# Side-chain replacements in a minibinder against a bacterial DUF1795 protein

A lone tryptophan sits in the binding site of this bacterial DUF1795 domain-containing protein, on a sheet flanked by helices that carry methionines and basic side chains.

Target sequence: MSKLSMTDFEVEIPANWTDQGMVTLTMPSTDKKVRPNIILTKERLAQPTDLNAYFEKIKKSVQSRGIESFKILEEKDVSLDGVPAKMMVCTWDLAAMKKMMGNQSGNLDHIQAGQMVQQIQVSCIRNDAAINLTASFPADQFQLYTRPFQNFIKGFKFLG

Starting binder, 79 residues: SFSLFEIAFILFAITMAEKFVFVWINGRDVLAYRLDFSDTYMALVDGVVYILDAEEVEKRPDLEYEVRDGRILGVRRRR

The predicted pose of the binder on its target:
Amino acid sequence: MSKLSMTDFEVEIPANWTDQGMVTLTMPSTDKKVRPNIILTKERLAQPTDLNAYFEKIKKSVQSRGIESFKILEEKDVSLDGVPAKMMVCTWDLAAMKKMMGNQSGNLDHIQAGQMVQQIQVSCIRNDAAINLTASFPADQFQLYTRPFQNFIKGFKFLG
Amino acid sequence: SFSLFEIAFILFAITMAEKFVFVWINGRDVLAYRLDFSDTYMALVDGVVYILDAEEVEKRPDLEYEVRDGRILGVRRRR
């Protein structure tokens, strides 16, 4: 049995179930188009995986989306609880999201061309698991979230 | 309109998904995304994420899924 703890509840998980982990955290904002958020995921790796190779795969995947406005603004080595991690900051025009959604693009009519999103991707490999943090912000508000995000990362701790 | 949660999830998928495909769900073409490590596709319908078997989605593009209130009610051949 392992325990999943959240702010309002906890539940015991049978030992033969797999915690695939996906947690969405949102932050206060007045922006009605993109709520600042962090999505954390956990991935069990089928084989030993090099962090640099893992992160390069993520970069190549997002670059392959064909988003003309896409730019990597910053890339660096960081750590999560003392474990080596990779970080990138990227930006792109939300109009690309409408294009990708096809017949669902009408659900995004409130999004205008020139509205930029700025994201921070942090990836770490510990033992047989990859931990991914994907933070997304309205680009014109990004500076408001830099320190909160850094504080969040600083408080990150692995269990076991 | 997509909710704020739906938009957050789509932004995450654009960054992290390895594959995107369109899947027929409730009579319409819905974008589904698959993470590299996953044997599932995720599809967002009316604020709910549905988990679809990746092998089935990739090998049976002729299928349509019926979903409601967080449940997959059925799968049938689409004509």

The binder lays its first helix across the sheet, with Leu11 and Ile14 against that tryptophan, the target's Trp92. All structures and effects on binding here are computed, not measured. Each mutant is made from the baseline, the best design so far, and its replacements carry forward only if it improves on that baseline.

1. Predicted affinity for the target after E18D+V67S is reduced. The binder's Glu18 only grazes target Ser61 and Arg65, and its Val67 makes no lasting contact. The mutant cannot be placed reliably, and these sparse contacts do not explain the loss.

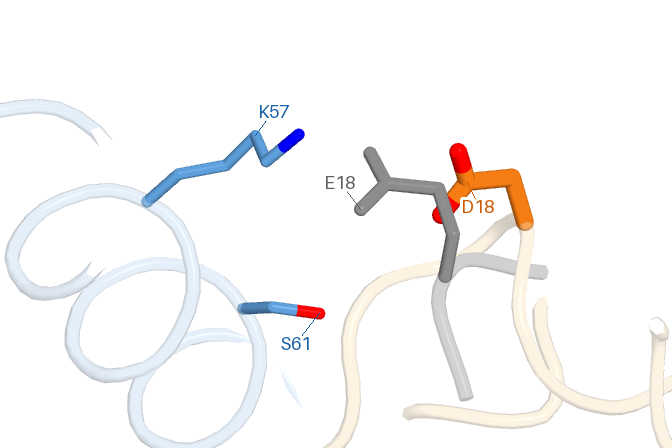
E18D overlaid on the baseline pose near target Lys57 and Ser61, with the old side chain gray, the new one orange and target residues blue. Each close-up shows one of several predicted models, with close polar atoms joined by dashes; only those that persist from model to model count as bonds in the text.

2. There is reason to expect that A8L+F37Y makes binding weaker. The binder's Ala8 rests on target Asn37, and its Phe37 on target Glu43. Both replacements add bulk, so crowding is plausible, but there is no dependable model of the complex to check.

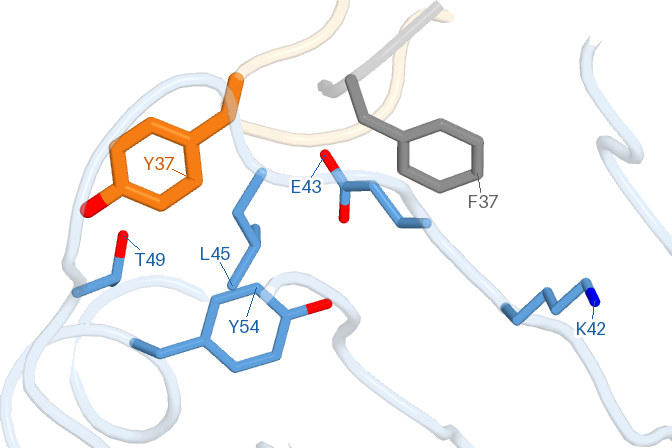
F37Y among target Lys42, Glu43, Leu45, Thr49 and Tyr54.

3. The binder with D29L+V30H is predicted to underperform the baseline. Its Asp29 makes a backbone hydrogen bond with target Asn103, while its Val30 brushes target Gln104. The new side chains may unsettle this binder strand, although their placement is uncertain.

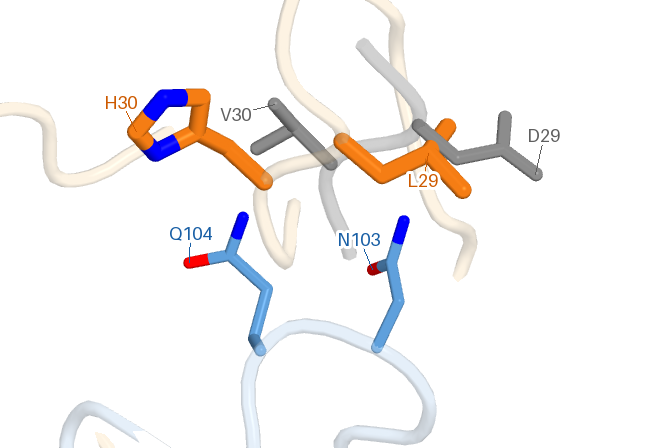
D29L+V30H beside target Asn103 and Gln104.

4. Against the baseline, F12W+F20K likely loses on computed binding. The binder's Phe12 nestles among target Met22, Ile39, Thr41 and Thr134, and its Phe20 lies on target Arg65 and Met100. No convincing pose emerges. An indole may be too large for the first site, or a lysine unwelcome beside the arginine.

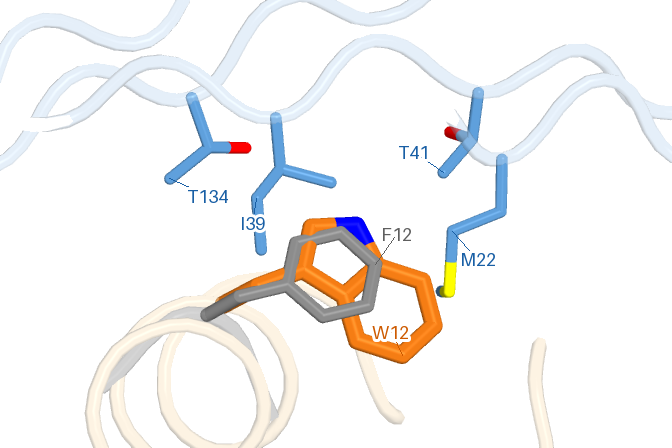
F12W among target Met22, Ile39, Thr41 and Thr134.

5. For D36P, predicted binding is higher, and this mutant becomes the baseline. The binder's Asp36 forms a salt bridge with target Lys57 but also sits near the like-charged target Glu43. Proline removes that repulsion, packs against target Tyr54 and Lys57, and may stiffen the loop. Binder Glu18 takes over the salt bridge, and binder Phe37 gains a main-chain hydrogen bond with target Ala46. These gains apparently outweigh the contacts lost in and just after the binder's first helix.

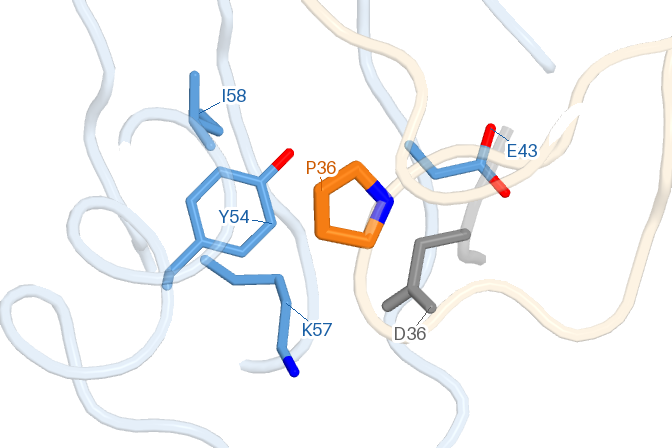
D36P with target Glu43, Tyr54, Lys57 and Ile58.

6. Modelled affinity after F37H+S38Q is essentially unchanged. Binder position 37 gives up target Ala46, Thr49, Tyr54 and Lys57, and the histidine hydrogen-bonds to target Glu43 instead. That bond may stand in for the one binder Ser38 made, since the glutamine replacing it only skims target Gln20.

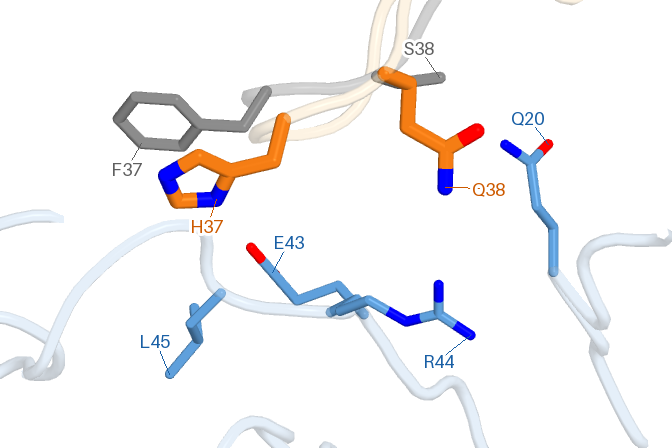
F37H+S38Q near target Gln20, Glu43, Arg44 and Leu45, with the old binder overlaid on the new pose.

7. We can expect I14R+L35S to make binding much weaker. The binder's Ile14 sits against target Trp92, Met97 and Met100, and its Leu35 against target Glu43. The mutant has no trustworthy pose. Pushing a charge into that greasy patch is probably costly, though the lost leucine may also contribute.

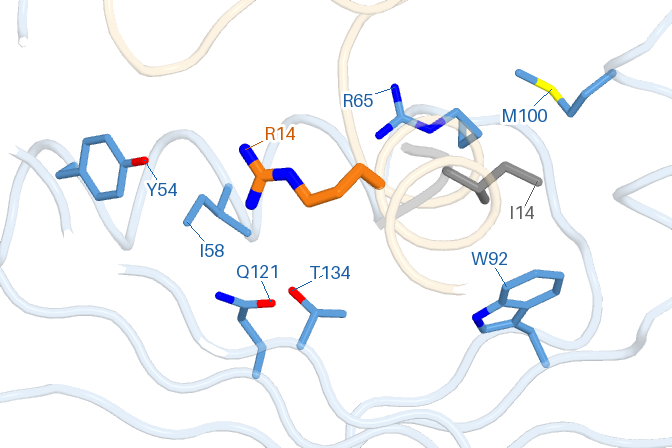
I14R overlaid on the baseline pose, with target Tyr54, Ile58, Arg65, Trp92 and Met100.

8. The binder with F2W+P36F falls far short of the baseline in predicted binding. Its Phe2 lies along target Met101, Gln104, Asn107 and Leu108, and its Pro36 meets target Tyr54 and Lys57. Either larger ring could clash, and losing proline could loosen the loop, but the bound geometry is unresolved.

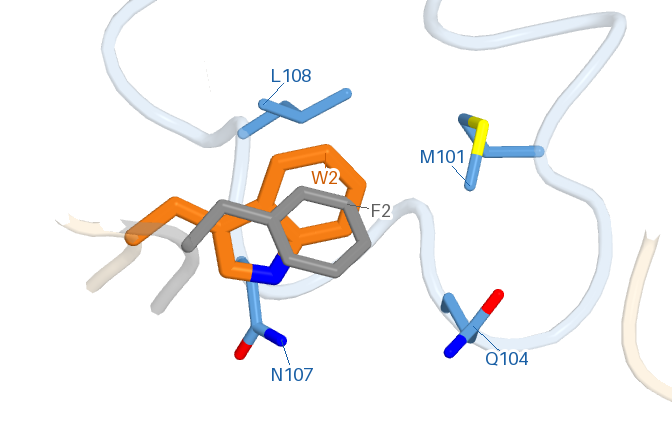
F2W beside target Met101, Gln104, Asn107 and Leu108.

9. Against the baseline, F22L likely ties on modelled binding. The binder's Phe22 hardly reaches target Met100, Met101 and Gly102, and leucine makes no persistent contact, so there seems to be little to lose.

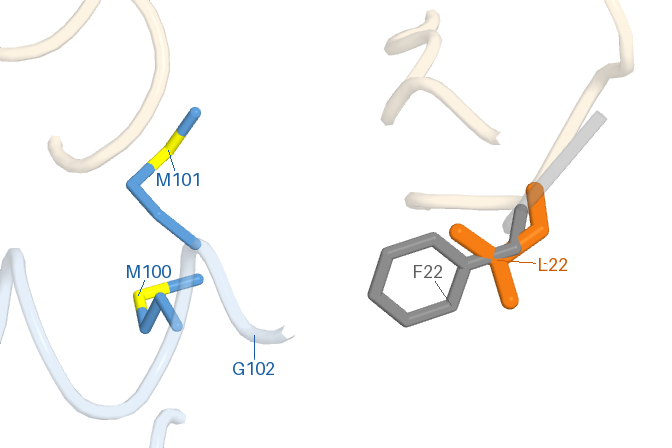
F22L near target Met100, Met101 and Gly102.

10. For I14W+F37L, computed binding is lower. The binder's Trp14 keeps the backbone hydrogen bond to target Arg65 and adds packing against that residue and Ile67, but leaves Met97. Its Leu37 keeps the bond to target Ala46 while trading Tyr54 for Leu45 and Gln47. Binder Phe12 also slips off target Thr134, suggesting a poorer fit for which either replacement could be responsible.

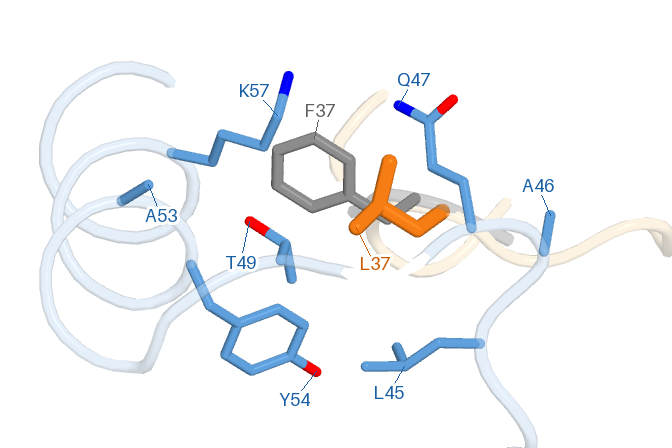
F37L among target Leu45, Ala46, Gln47, Thr49, Tyr54 and Lys57.

11. Expected affinity after F2L+F37G is reduced. The binder's Leu2 holds target Asn107 and Leu108 but no longer reaches Met101 or Gln104. Its Gly37 loses both the ring's packing and the bond to target Ala46, and neighbouring binder Pro36 comes off target Lys57. Lost nonpolar contact and a floppier loop are both plausible causes.

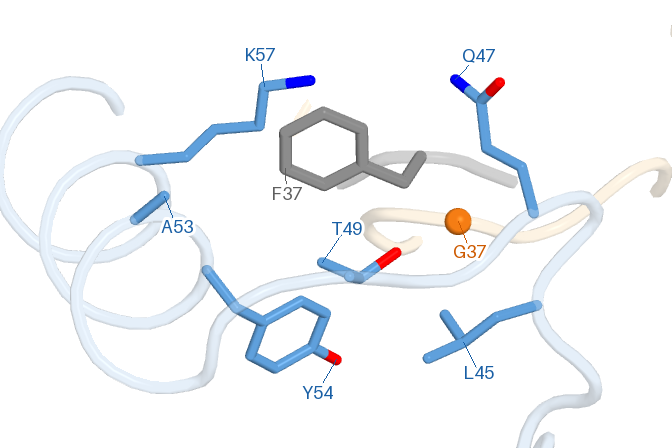
F37G with target Leu45, Gln47, Thr49, Ala53, Tyr54 and Lys57.

12. There is reason to expect that I14M+M42K strengthens binding, and both replacements enter the baseline. The binder's Met14 retains target Trp92, Met97 and Met100 and extends its packing to Arg65, Ile67 and Ala96. A flexible, nonpolar chain probably follows this surface well. The binder's Lys42 forms a salt bridge with target Glu43, which methionine scarcely reached. Their contributions cannot be separated.

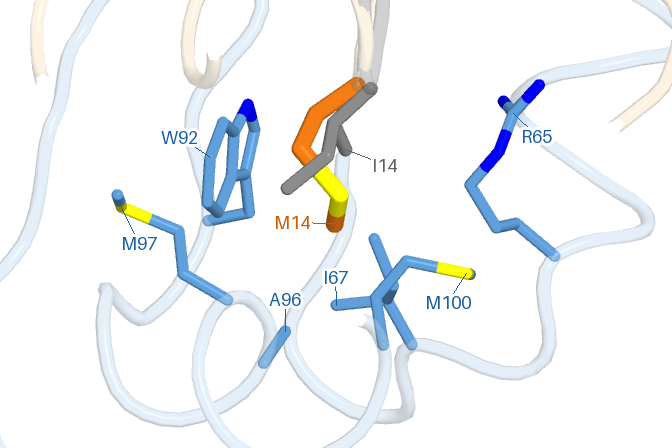
I14M among target Arg65, Ile67, Trp92, Ala96, Met97 and Met100.

13. The binder with F2L alone is predicted to match the baseline. Leucine again lets go of target Met101 and Gln104, and binder Ser1 loses its backbone bond to target Asn107. That this costs so little points to F37G as the liability in mutant 11, although the baseline has since changed.

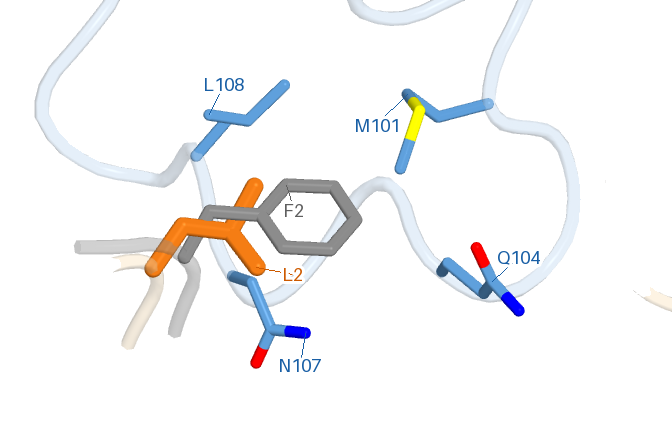
F2L beside target Met101, Gln104, Asn107 and Leu108.

14. Against the baseline, E18D likely ties on predicted binding. The binder's Glu18 now simply leans on target Lys57, whereas aspartate adds a salt bridge to it and a hydrogen bond to target Ser61. Such bonds may only repay the cost of shedding water. The tie casts suspicion on V67S in mutant 1, albeit on a different background.

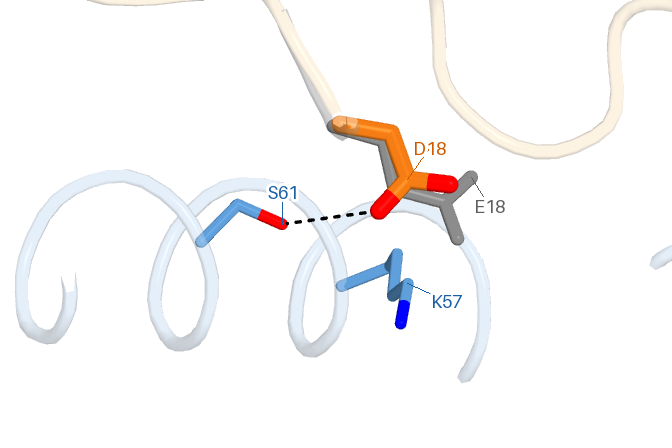
E18D with target Lys57 and Ser61.

15. For L11Q, modelled binding is steady. The binder's Gln11 gives up leucine's packing with target Trp92 and Met97, but meets target Leu94 and hydrogen-bonds to target Asn37. The backbone bond to target Gln119 survives. A polar partner seems to compensate for the lost hydrophobic contact.

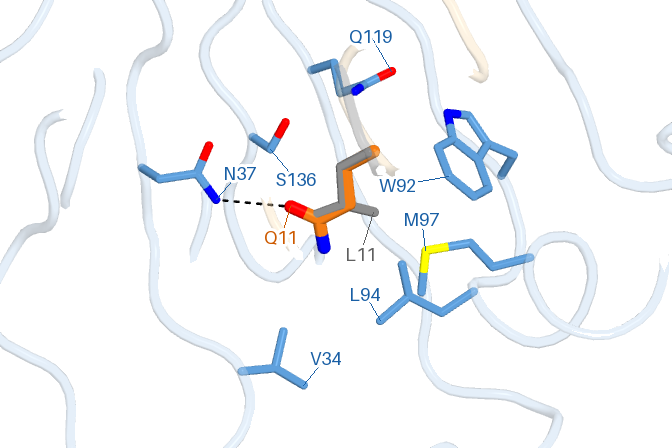
L11Q among target Asn37, Trp92, Leu94, Met97, Gln119 and Ser136.

16. Predicted affinity after F20I+D29P is improved, and the pair is carried forward. The binder's Ile20 covers target Arg65 and Met100, as phenylalanine did. Its Pro29 makes a backbone hydrogen bond with target Gln104, where aspartate merely grazed target Asn103. Elsewhere, binder Phe12 and Tyr33 settle onto target Met22, while some other helix contacts lapse. The binder may be seated better overall, but neither replacement can claim the gain alone.

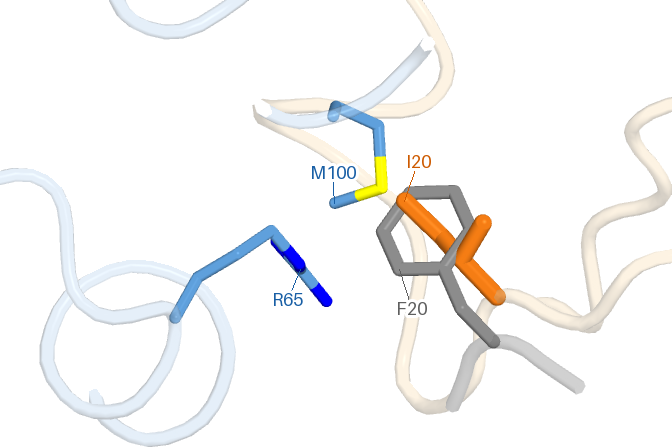
F20I beside target Arg65 and Met100.

17. We can expect F5E to make binding neither stronger nor weaker. The binder's Phe5 rests on target Met22 and Thr24, while glutamate finds no stable partner, and binder Ile51 loses touch with target Gln20. These contacts apparently contribute little.

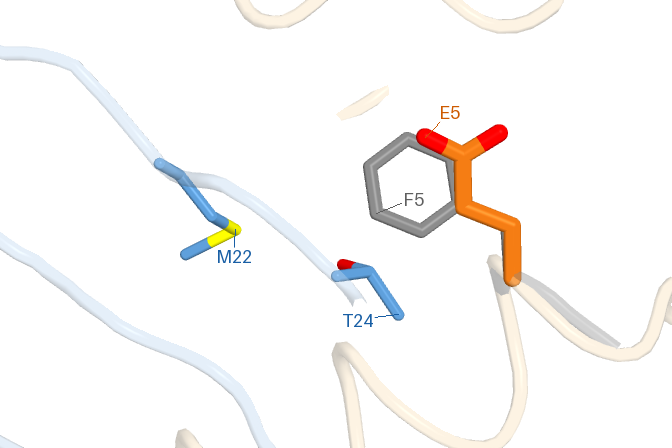
F5E near target Met22 and Thr24.

18. The binder with F5E+I51S matches the baseline in computed binding. Neither new side chain holds on to the target, so the packing of binder Phe5 and Ile51 is gone. This supports reading both positions as peripheral.

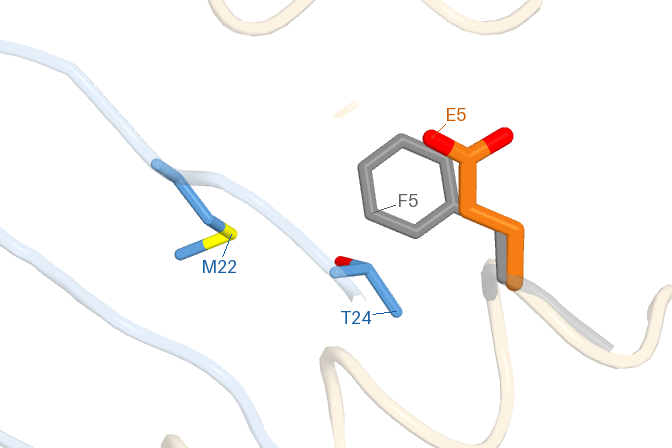
F5E in the double mutant, near target Met22 and Thr24.

19. Against the baseline, I51V likely ties on predicted binding. The shorter valine only just reaches target Gln20, where isoleucine packed, consistent with the tolerance of serine at this binder position.

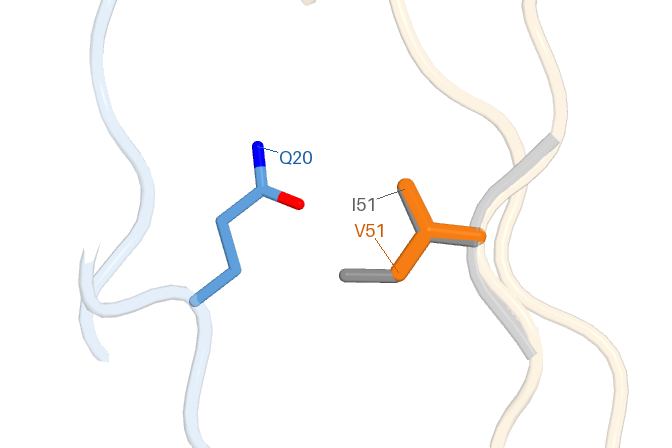
I51V beside target Gln20.

The best design overall is mutant 16, which carries I14M+F20I+D29P+D36P+M42K. It is predicted to bind far better than the start, and its interface is modelled with confidence.

Final sequence: SFSLFEIAFILFAMTMAEKIVFVWINGRPVLAYRLPFSDTYKALVDGVVYILDAEEVEKRPDLEYEVRDGRILGVRRRR

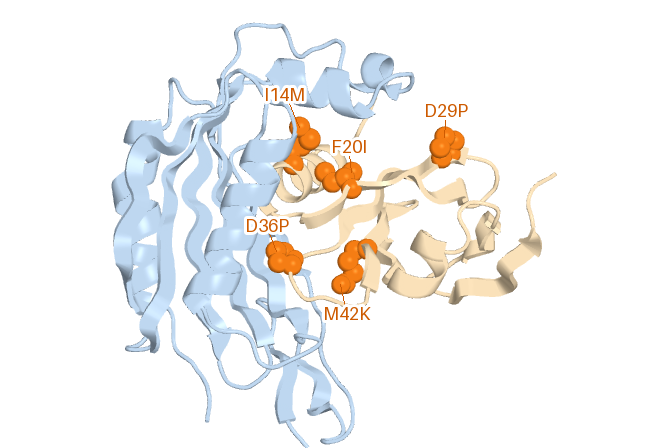
The final complex, with the target pale blue, the binder pale orange and side chains that differ from the start as orange spheres.

For this target, the predictions favor a largely nonpolar binder helix across the sheet, with phenylalanine at position 12 over target Ile39 and Thr41, and a flexible hydrophobic chain such as methionine at 14 against target Trp92 and Met100. Hydrogen bonds to target Arg65 and Gln119 accompany this packing. Beyond the helix, they favor proline at binder position 36 and phenylalanine at 37 against target Tyr54 and Lys57, and a lysine at 42, rather than a nearby acid, facing target Glu43. Isoleucine at binder position 20 with proline at 29 also helps, though these, like the choices at 14 and 42, are supported only as a pair.

Binder positions 2, 5, 11, 18, 22 and 51 allow some latitude, and histidine passes at 37 alongside glutamine at 38. The warnings all come from double mutants and are less certain, but the predictions argue against arginine or tryptophan at binder position 14, extra bulk at 2, 8, 12 or 36, and glycine, leucine or tyrosine at 37.